The site on this DGC domain containing protein from Bacillota posed a problem of mixed chemistry. Arginines, lysines and glutamates lay alongside hydrophobic side chains and exposed loop backbone, so a binder had to cover the nonpolar patches while finding partners for charges of both signs. All structures and effects described here were predicted by modelling, and none was checked by experiment.

Target sequence: MEENRSIEQGLIYLVACSGACSNFGQLSARVMSRLGKEKYGKPFCLAGLGAHLPRFIERGKQGSFIVIDGCPQQCALKTVEHAGMKSVKSIVIAQLGVEKKTGSFEISPEEVERVFEQVRRLLNEEADLHSLSEA

Starting binder: NSLFKFRKTNAKIHQRRLLKRAKKLLKKAKSGKTKKKAKKLIKKLKALKKKIKKVTEDNIDAISDEADDLLDFDIDLIEEIN

Predicted starting complex, target first:
């Protein structure tokens, strides 16, 4: 019975890529904000983890991270891992059919909605897997 | 439905972790003032546990906000003891 216990998640935090050079940074942030508004987790400051600020490290230890990266470099995921935090899901927007637009910061509401829905679906599958009522 | 169940389970785990830490902080506390704060945190966390057992979709946001406040309280105690 004990060996069948799923991974304990506790508090769920959300972090997003801070990419400055393309639409991926803004899109990642907007998707994270929508996830937070829909209560999939609590938005968390990635920079606080990157700087290893003691208060951010201590808060982060109390939970697990859902990481929204823009590109395959996965800078946000690497930041989370370097800080010693636990990631439970890592998503790369480029892998969801989003075209990179260097120097563009205009984000289509339709694209935000499409990407958010794809991410939400992936997270709902994760929530089902961690529910004790899921057999 | 599944998001609510996920949030409820996570809240239970979070409260359990916070309570365990608060009890450790009480043992580490050197001053009577710090011990009193740790006891206050423990009392609030025990009350939160009862609220989480009866949580509904209507009040889970408020319970999450209370848990966030208690996390800040816990961190304040850690900083005071260190």
């Amino acid at each position: 019975m004990e060996e069948n216990r799923s991974i304990e998640q506790g508090l769920i935090y959300l972090v997003a890529c801070s990419g400055a050079c393309s639409n991926f940074g803004q899109l990642s942030a907007r998707v994270m904000s929508r996830l937070g508004k829909e209560k999939y987790g609590k938005p968390f400051c990635l920079a606080g983890l990157g700087a290893h600020l003691p208060r951010f490290i201590e808060r982060g230890k109390q939970g697990s991270f859902i990481v929204i990266d823009g590109c395959p470099q996965q800078c946000a995921l690497k930041t989370v891992e370097h800080a010693g935090m636990k990631s439970v899901k890592s998503i790369v927007i480029a892998q969801l059919g989003v075209e990179k637009k260097t120097g563009s910061f205009e984000i289509s509401p339709e694209e935000v909605e499409r990407v958010f829905e794809q991410v939400r679906r992936l997270l709902n599958e994760e929530a089902d897997l961690h529910s004790l009522s899921e057999a | 439905n599944s998001l609510f169940k996920f949030r409820k389970t996570n809240a239970k785990i979070h409260q359990r972790r916070l309570l365990k830490r608060a009890k450790k902080l009480l043992k580490k506390a050197k001053s009577g003032k710090t011990k009193k704060k740790a006891k206050k945190l423990i009392k609030k966390l025990k009350a939160l546990k009862k609220k989480i057992k009866k949580v509904t979709e209507d009040n889970i946001d408020a319970i999450s906000d209370e848990a966030d406040d208690l996390l800040d309280f816990d961190i304040d105690l850690i900083e005071e003891i260190n």

The 82-residue minibinder met the target with its first and third helices. Each trial was made on, and compared with, the current lead, meaning the best design up to that point. All mutations were in the binder, and target residues are labelled as such.

## Trial 1: R7K and R17E

Together, R7K and R17E were predicted to weaken binding greatly. On helix 1, R7 had rested against target K39, while R17 formed a salt bridge with target E8 and lay near the like-charged target K86. The variant could not be placed reliably on the target. Bringing a negative charge up to target E8 may have been costly, but the two mutations could not be judged separately.

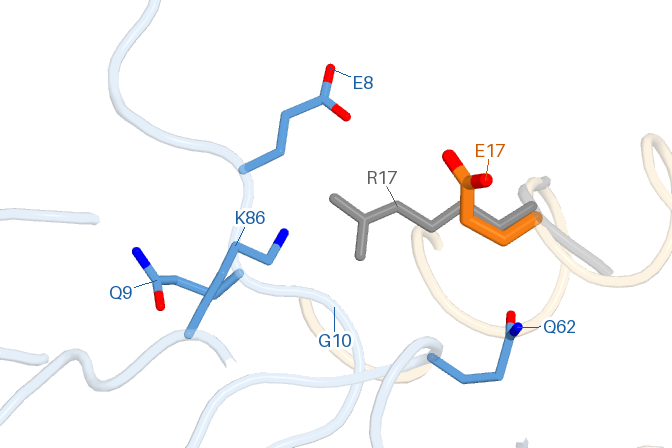
R17E, overlaid on the earlier design's pose, near target E8, Q62 and K86, with the old side chain gray, the new one orange and target residues blue. In every panel, a dashed line is a polar contact in that particular model; some don't hold up in repeat predictions, and the text doesn't count them.

## Trial 2: L3F

L3F reduced predicted binding. Near the start of helix 1, the leucine had packed against target Y40, and the phenylalanine did the same. The ring found no additional partner, and its rigid bulk may have fitted less comfortably.

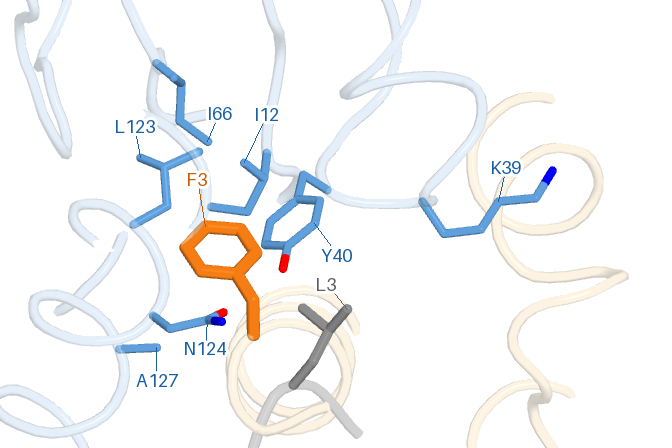
L3F beside target K39, Y40, L123 and A127.

## Trial 3: R17I

R17I brought a large predicted loss. Isoleucine could not replace the salt bridge to target E8, and no dependable bound arrangement emerged. Since R17 alone had changed, the arginine's reach and polar interactions seemed to outweigh any repulsion from target K86.

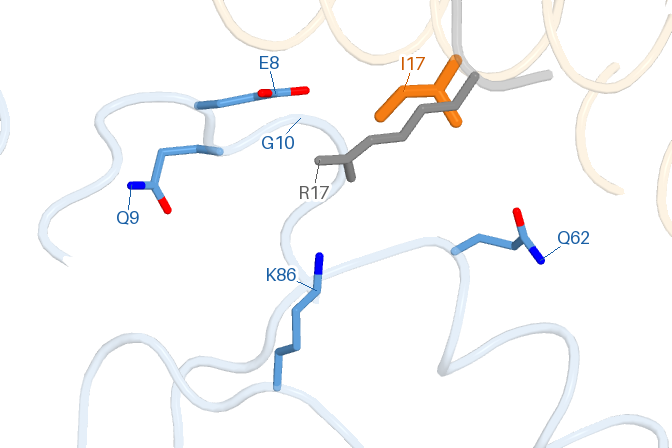
R17I with target E8, Q9, Q62 and K86.

## Trial 4: L3Y

With L3Y, predicted binding fell sharply. Leucine had sat against target Y40, but the tyrosine variant's position on the target was uncertain. Both aromatic replacements had now fared poorly, suggesting limited room for a ring, and the hydroxyl may have added the cost of burying a polar group.

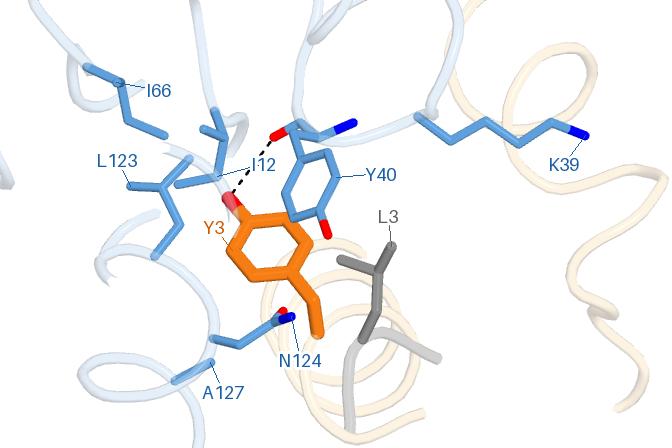
L3Y among target I12, Y40, L123 and A127.

## Trial 5: K5Y and D61Q

The combination of K5Y and D61Q gave a predicted loss. On helix 1, K5 had grazed target S133, and Y5 only brushed target S131. On helix 3, Q61 packed against target K39, which D61 had scarcely reached. Removing a negative charge near that lysine might have hurt, but the contacts gave no clear explanation.

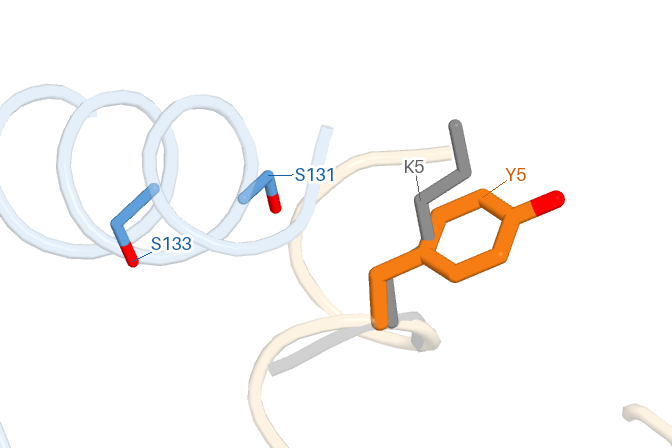
K5Y near target S131 and S133.

## Trial 6: S2I

S2I left predicted binding essentially unchanged. The serine, at the tip of helix 1, had hydrogen-bonded to target D128, whereas isoleucine packed against target A127 and D128. Binder R21 also gained contact with target Q62. The extra packing apparently just offset the lost hydrogen bond, and the starting design remained the current lead.

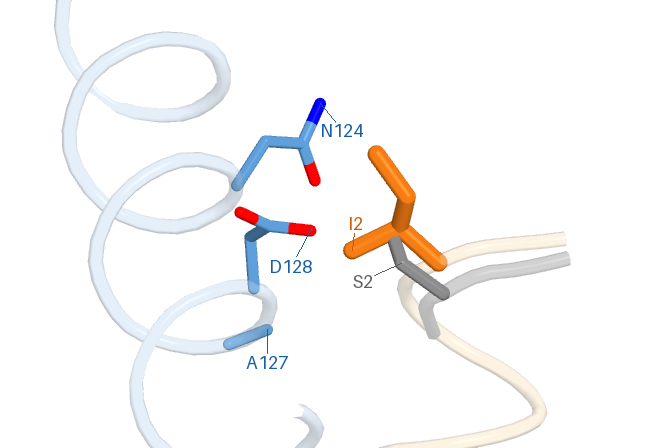
S2I beside target N124, A127 and D128.

## Trial 7: R16V and D68E

Pairing R16V with D68E produced a steep predicted loss. R16, on helix 1, had no persistent target contact, while D68, on helix 3, packed against target K42 and formed a salt bridge with it. The variant's placement was too uncertain to interpret. Valine is poor at forming helices, and glutamate holds its charge farther out than aspartate, so either could have contributed.

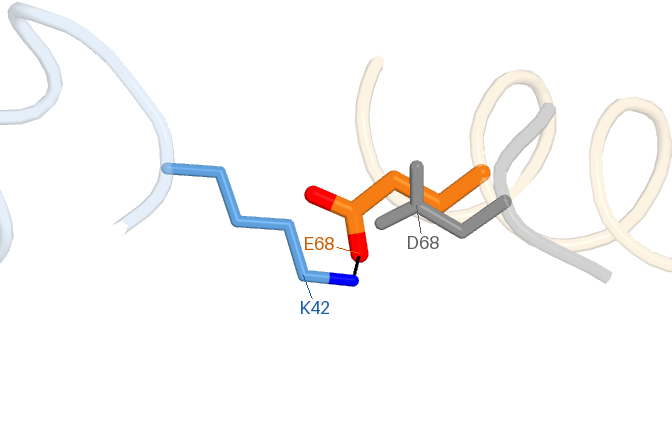
D68E next to target K42.

## Trial 8: S64E

S64E was predicted to strengthen binding and was carried into the current lead. Neither residue at this helix 3 position touched the target consistently, so direct contacts did not explain the gain. Glutamate favors helices more than serine does, and its charge may have suited the nearby target K39.

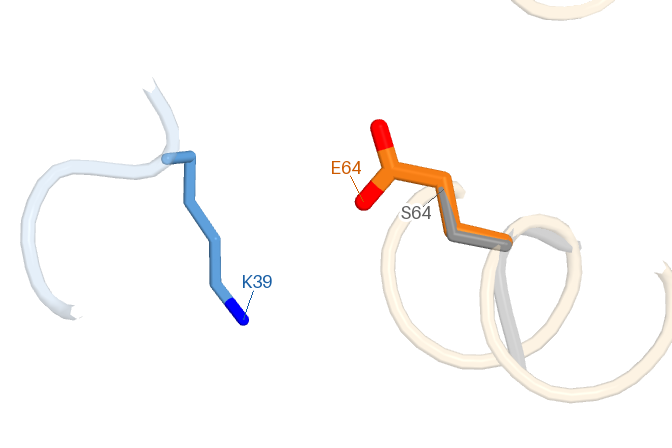
S64E in the vicinity of target K39.

## Trial 9: H14S and E79Y

Predicted binding was greatly reduced by H14S with E79Y. On helix 1, H14 had covered target G10 and L11, but the smaller serine reached only L11. On helix 3, Y79 gave up the glutamate's salt bridge with target R55, instead packing against target P54 and hydrogen-bonding to its backbone. These new contacts apparently did not compensate, though neither mutation's share was isolated.

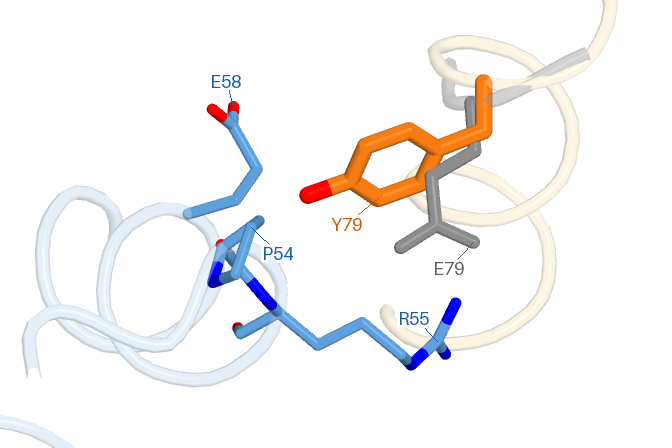
E79Y with target P54, R55 and E58.

## Trial 10: D68E and L71Y

D68E and L71Y together led to a large predicted loss. In the current lead, D68 touched target K42 and paired with target R59, while L71, one helical turn along, lay against target R59 and Q62. No credible complex was obtained for the variant. Two larger neighbors may have crowded this face of helix 3, although D68E again came with a second mutation that obscured its effect.

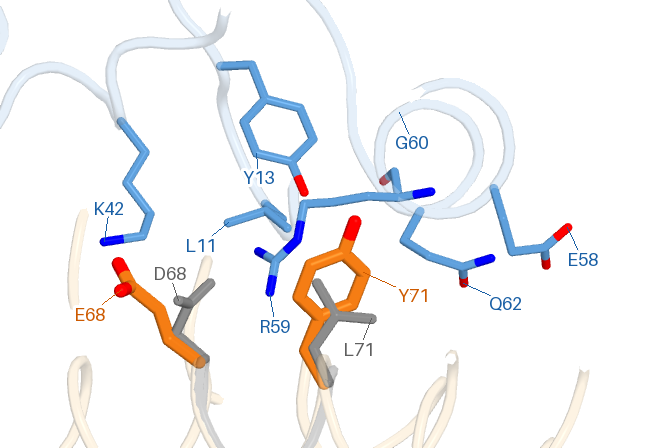
L71Y and D68E, overlaid on the earlier design's pose, near target K42, R59 and Q62.

## Trial 11: H14V

On its own, H14V was predicted to weaken binding substantially. Like serine earlier, valine kept the contact with target L11 and lost that with target G10. Binder F6 gained packing on target I12, but binder L3 lost its contact with target Y40. Histidine's shape may therefore have helped to seat the whole of helix 1.

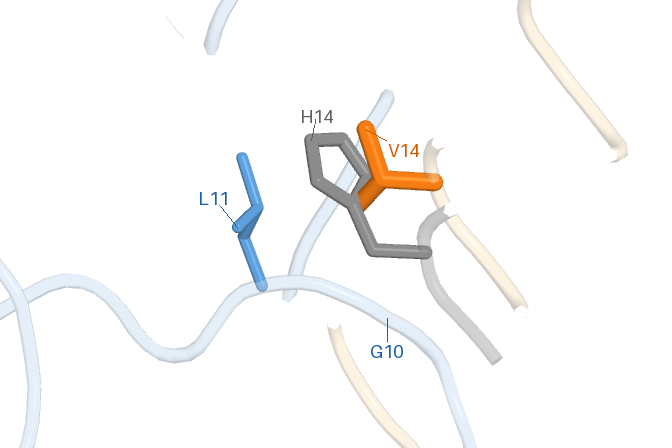
H14V beside target G10 and L11.

## Trial 12: F6W

F6W yielded a predicted gain and joined S64E in the current lead. The phenylalanine on helix 1 had been packing only against target Q9, whereas tryptophan reached target I12, Y40, A127 and H130. Binder S2 also gained packing on target D128. The larger indole ring probably filled a partly hydrophobic hollow that phenylalanine had left underused.

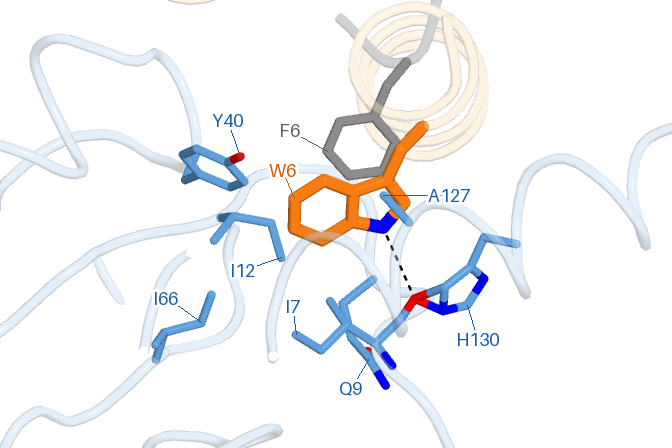
F6W among target Q9, I12, Y40, A127 and H130.

## Trial 13: R7Q and L71D

R7Q with L71D caused a marked drop in predicted binding. Q7 scarcely reached target K39, against which R7 had packed. D71 kept contact with target R59 and added a salt bridge to it, but lost the leucine's contact with target Q62.

Elsewhere, binder I13 shifted from target E8 to Q9, binder R17 gained a hydrogen bond to the backbone of target Q62, and binder I78 lost touch with target E58. The new polar contacts seemed a poor exchange for the packing lost across both helices.

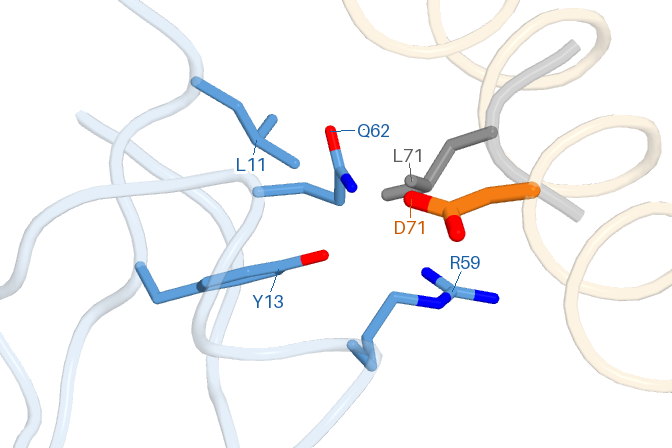
L71D with target L11, Y13, R59 and Q62.

## Trial 14: I13V and D74F

Predicted binding improved with I13V and D74F, and both entered the current lead. On helix 1, V13 kept the isoleucine's contacts with target E8 and G10. On helix 3, position 74 made no lasting target contact before or after.

The visible change was at binder W6, which left target Y40, gained packing on target V88 and E126, and hydrogen-bonded to target Q9. A subtle resettling of the binder may have helped, but neither mutation could be credited alone.

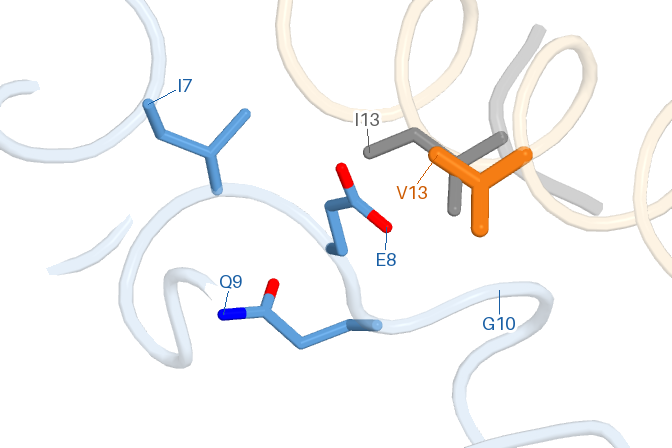
I13V beside target I7, E8, Q9 and G10.

## Trial 15: N10K

N10K was predicted to weaken binding. The asparagine on helix 1 had packed against target G10. Lysine hydrogen-bonded to target Q9 and the backbone of target G10, and touched target L11. Binder W6 regained target Y40, and binder H14 gained a hydrogen bond to target Q62.

However, binder S2 lost its hold on target A127 and D128, and binder R7 came close to the like-charged target K39. The longer side chain may have won local contacts by displacing the start of the helix.

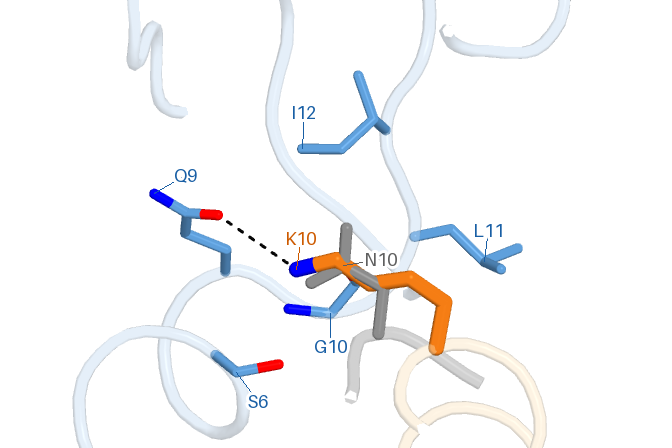
N10K with target Q9, G10, L11 and I12.

## Trial 16: L3M and L71A

A predicted loss followed L3M with L71A. M3 kept the contact with target Y40 and added target A127, but A71 only grazed target R59, where leucine had covered both target R59 and Q62. Binder H14 and L18 made new contacts with target Q62. The gap left by alanine was a plausible cause, although methionine was not tried alone.

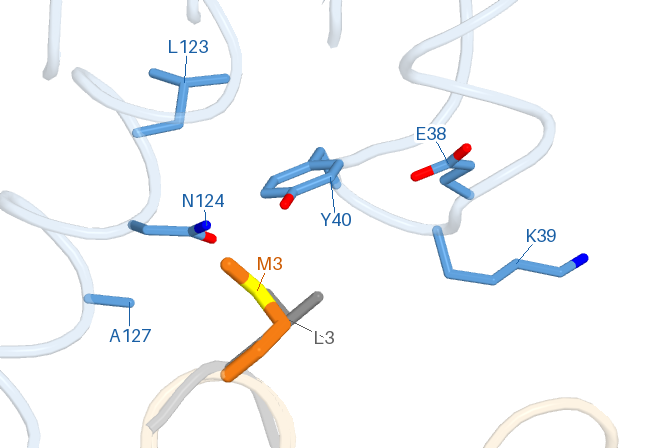
L3M near target K39, Y40, L123 and A127.

## Trial 17: I75T

Predicted binding declined with I75T. On helix 3, the isoleucine had spanned target R55, E58 and R59, whereas threonine touched only R55, forming a hydrogen bond with it. Binder H14 and L18 gained contacts with target Q62, but packing of binder W6 on target V88 and binder E79 on target R55 disappeared, as did binder R17's hydrogen bond to the target Q62 backbone. Charged side chains have nonpolar stems, and covering these seemed more valuable than one hydrogen bond.

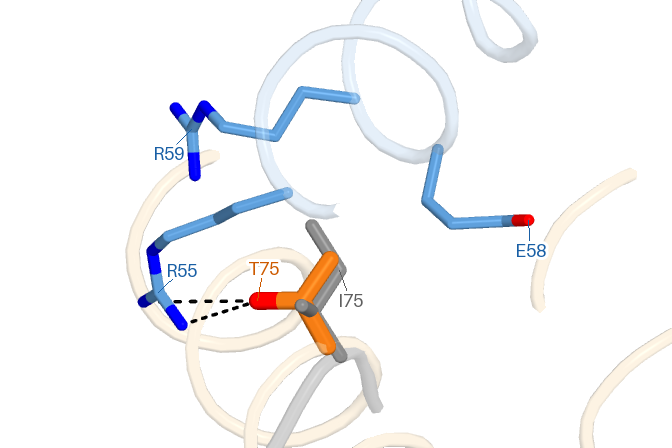
I75T against target R55, E58 and R59.

## Trial 18: H14Y

H14Y resulted in a large predicted loss. Tyrosine kept the histidine's packing on target L11 and Q62 and its backbone hydrogen bond to target Q62. Binder L18 gained contact with target Q62, while binder W6 lost target V88. These small shifts did not account for so large an effect, though the poor showing of both smaller and larger replacements suggested a close fit for histidine.

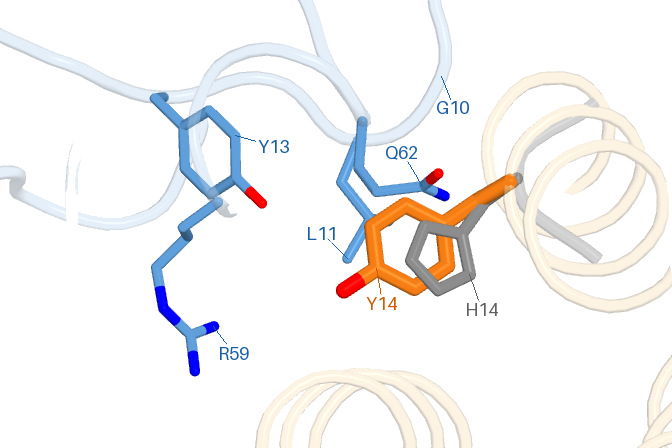
H14Y among target G10, L11, Y13, R59 and Q62.

## The resulting design

The best design overall came from trial 14 and carried F6W, I13V, S64E and D74F. Its interface was modelled with confidence, and its predicted binding was greatly improved over the start.

Final binder: NSLFKWRKTNAKVHQRRLLKRAKKLLKKAKSGKTKKKAKKLIKKLKALKKKIKKVTEDNIDAIEDEADDLLDFFIDLIEEIN

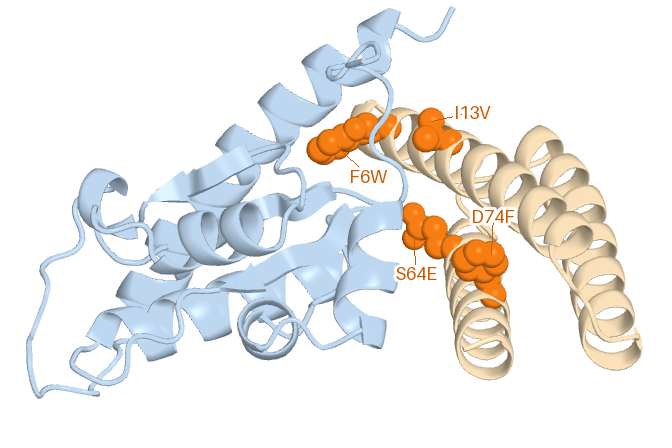
The whole final complex, with the target pale blue, the binder pale orange and the side chains that differ from the start as orange spheres.

## What this target wants

On helix 1, the predictions favored a large tryptophan at position 6, set among target Q9, I12, V88, E126, A127 and H130, and leucine at position 3 against target Y40. Along the target's E8 to L11 loop, they favored a compact asparagine at 10, histidine at 14 and arginine at 17. That arginine finally hydrogen-bonded to the backbone of target E8, Q9 and Q62, while binder R16 and R21 paired with target E8 and E58. Position 2 accepted either serine or isoleucine.

On helix 3, the predictions favored aliphatic side chains surrounded by acidic ones. Binder I75, L71 and I78 covered the stems of target R55, E58, R59 and Q62, with the clearest evidence for I75. Binder D61, D65, D68, D72, D76 and E79 formed salt bridges with target K39, K42, R55 and R59. Glutamate at 64 helped without steady contact, and V13 and F74 were supported only as a pair.

The predictions argued against aromatic rings at 3, lysine at 10, replacing H14 or R17, and trading broad hydrophobic packing on helix 3 for a single polar contact.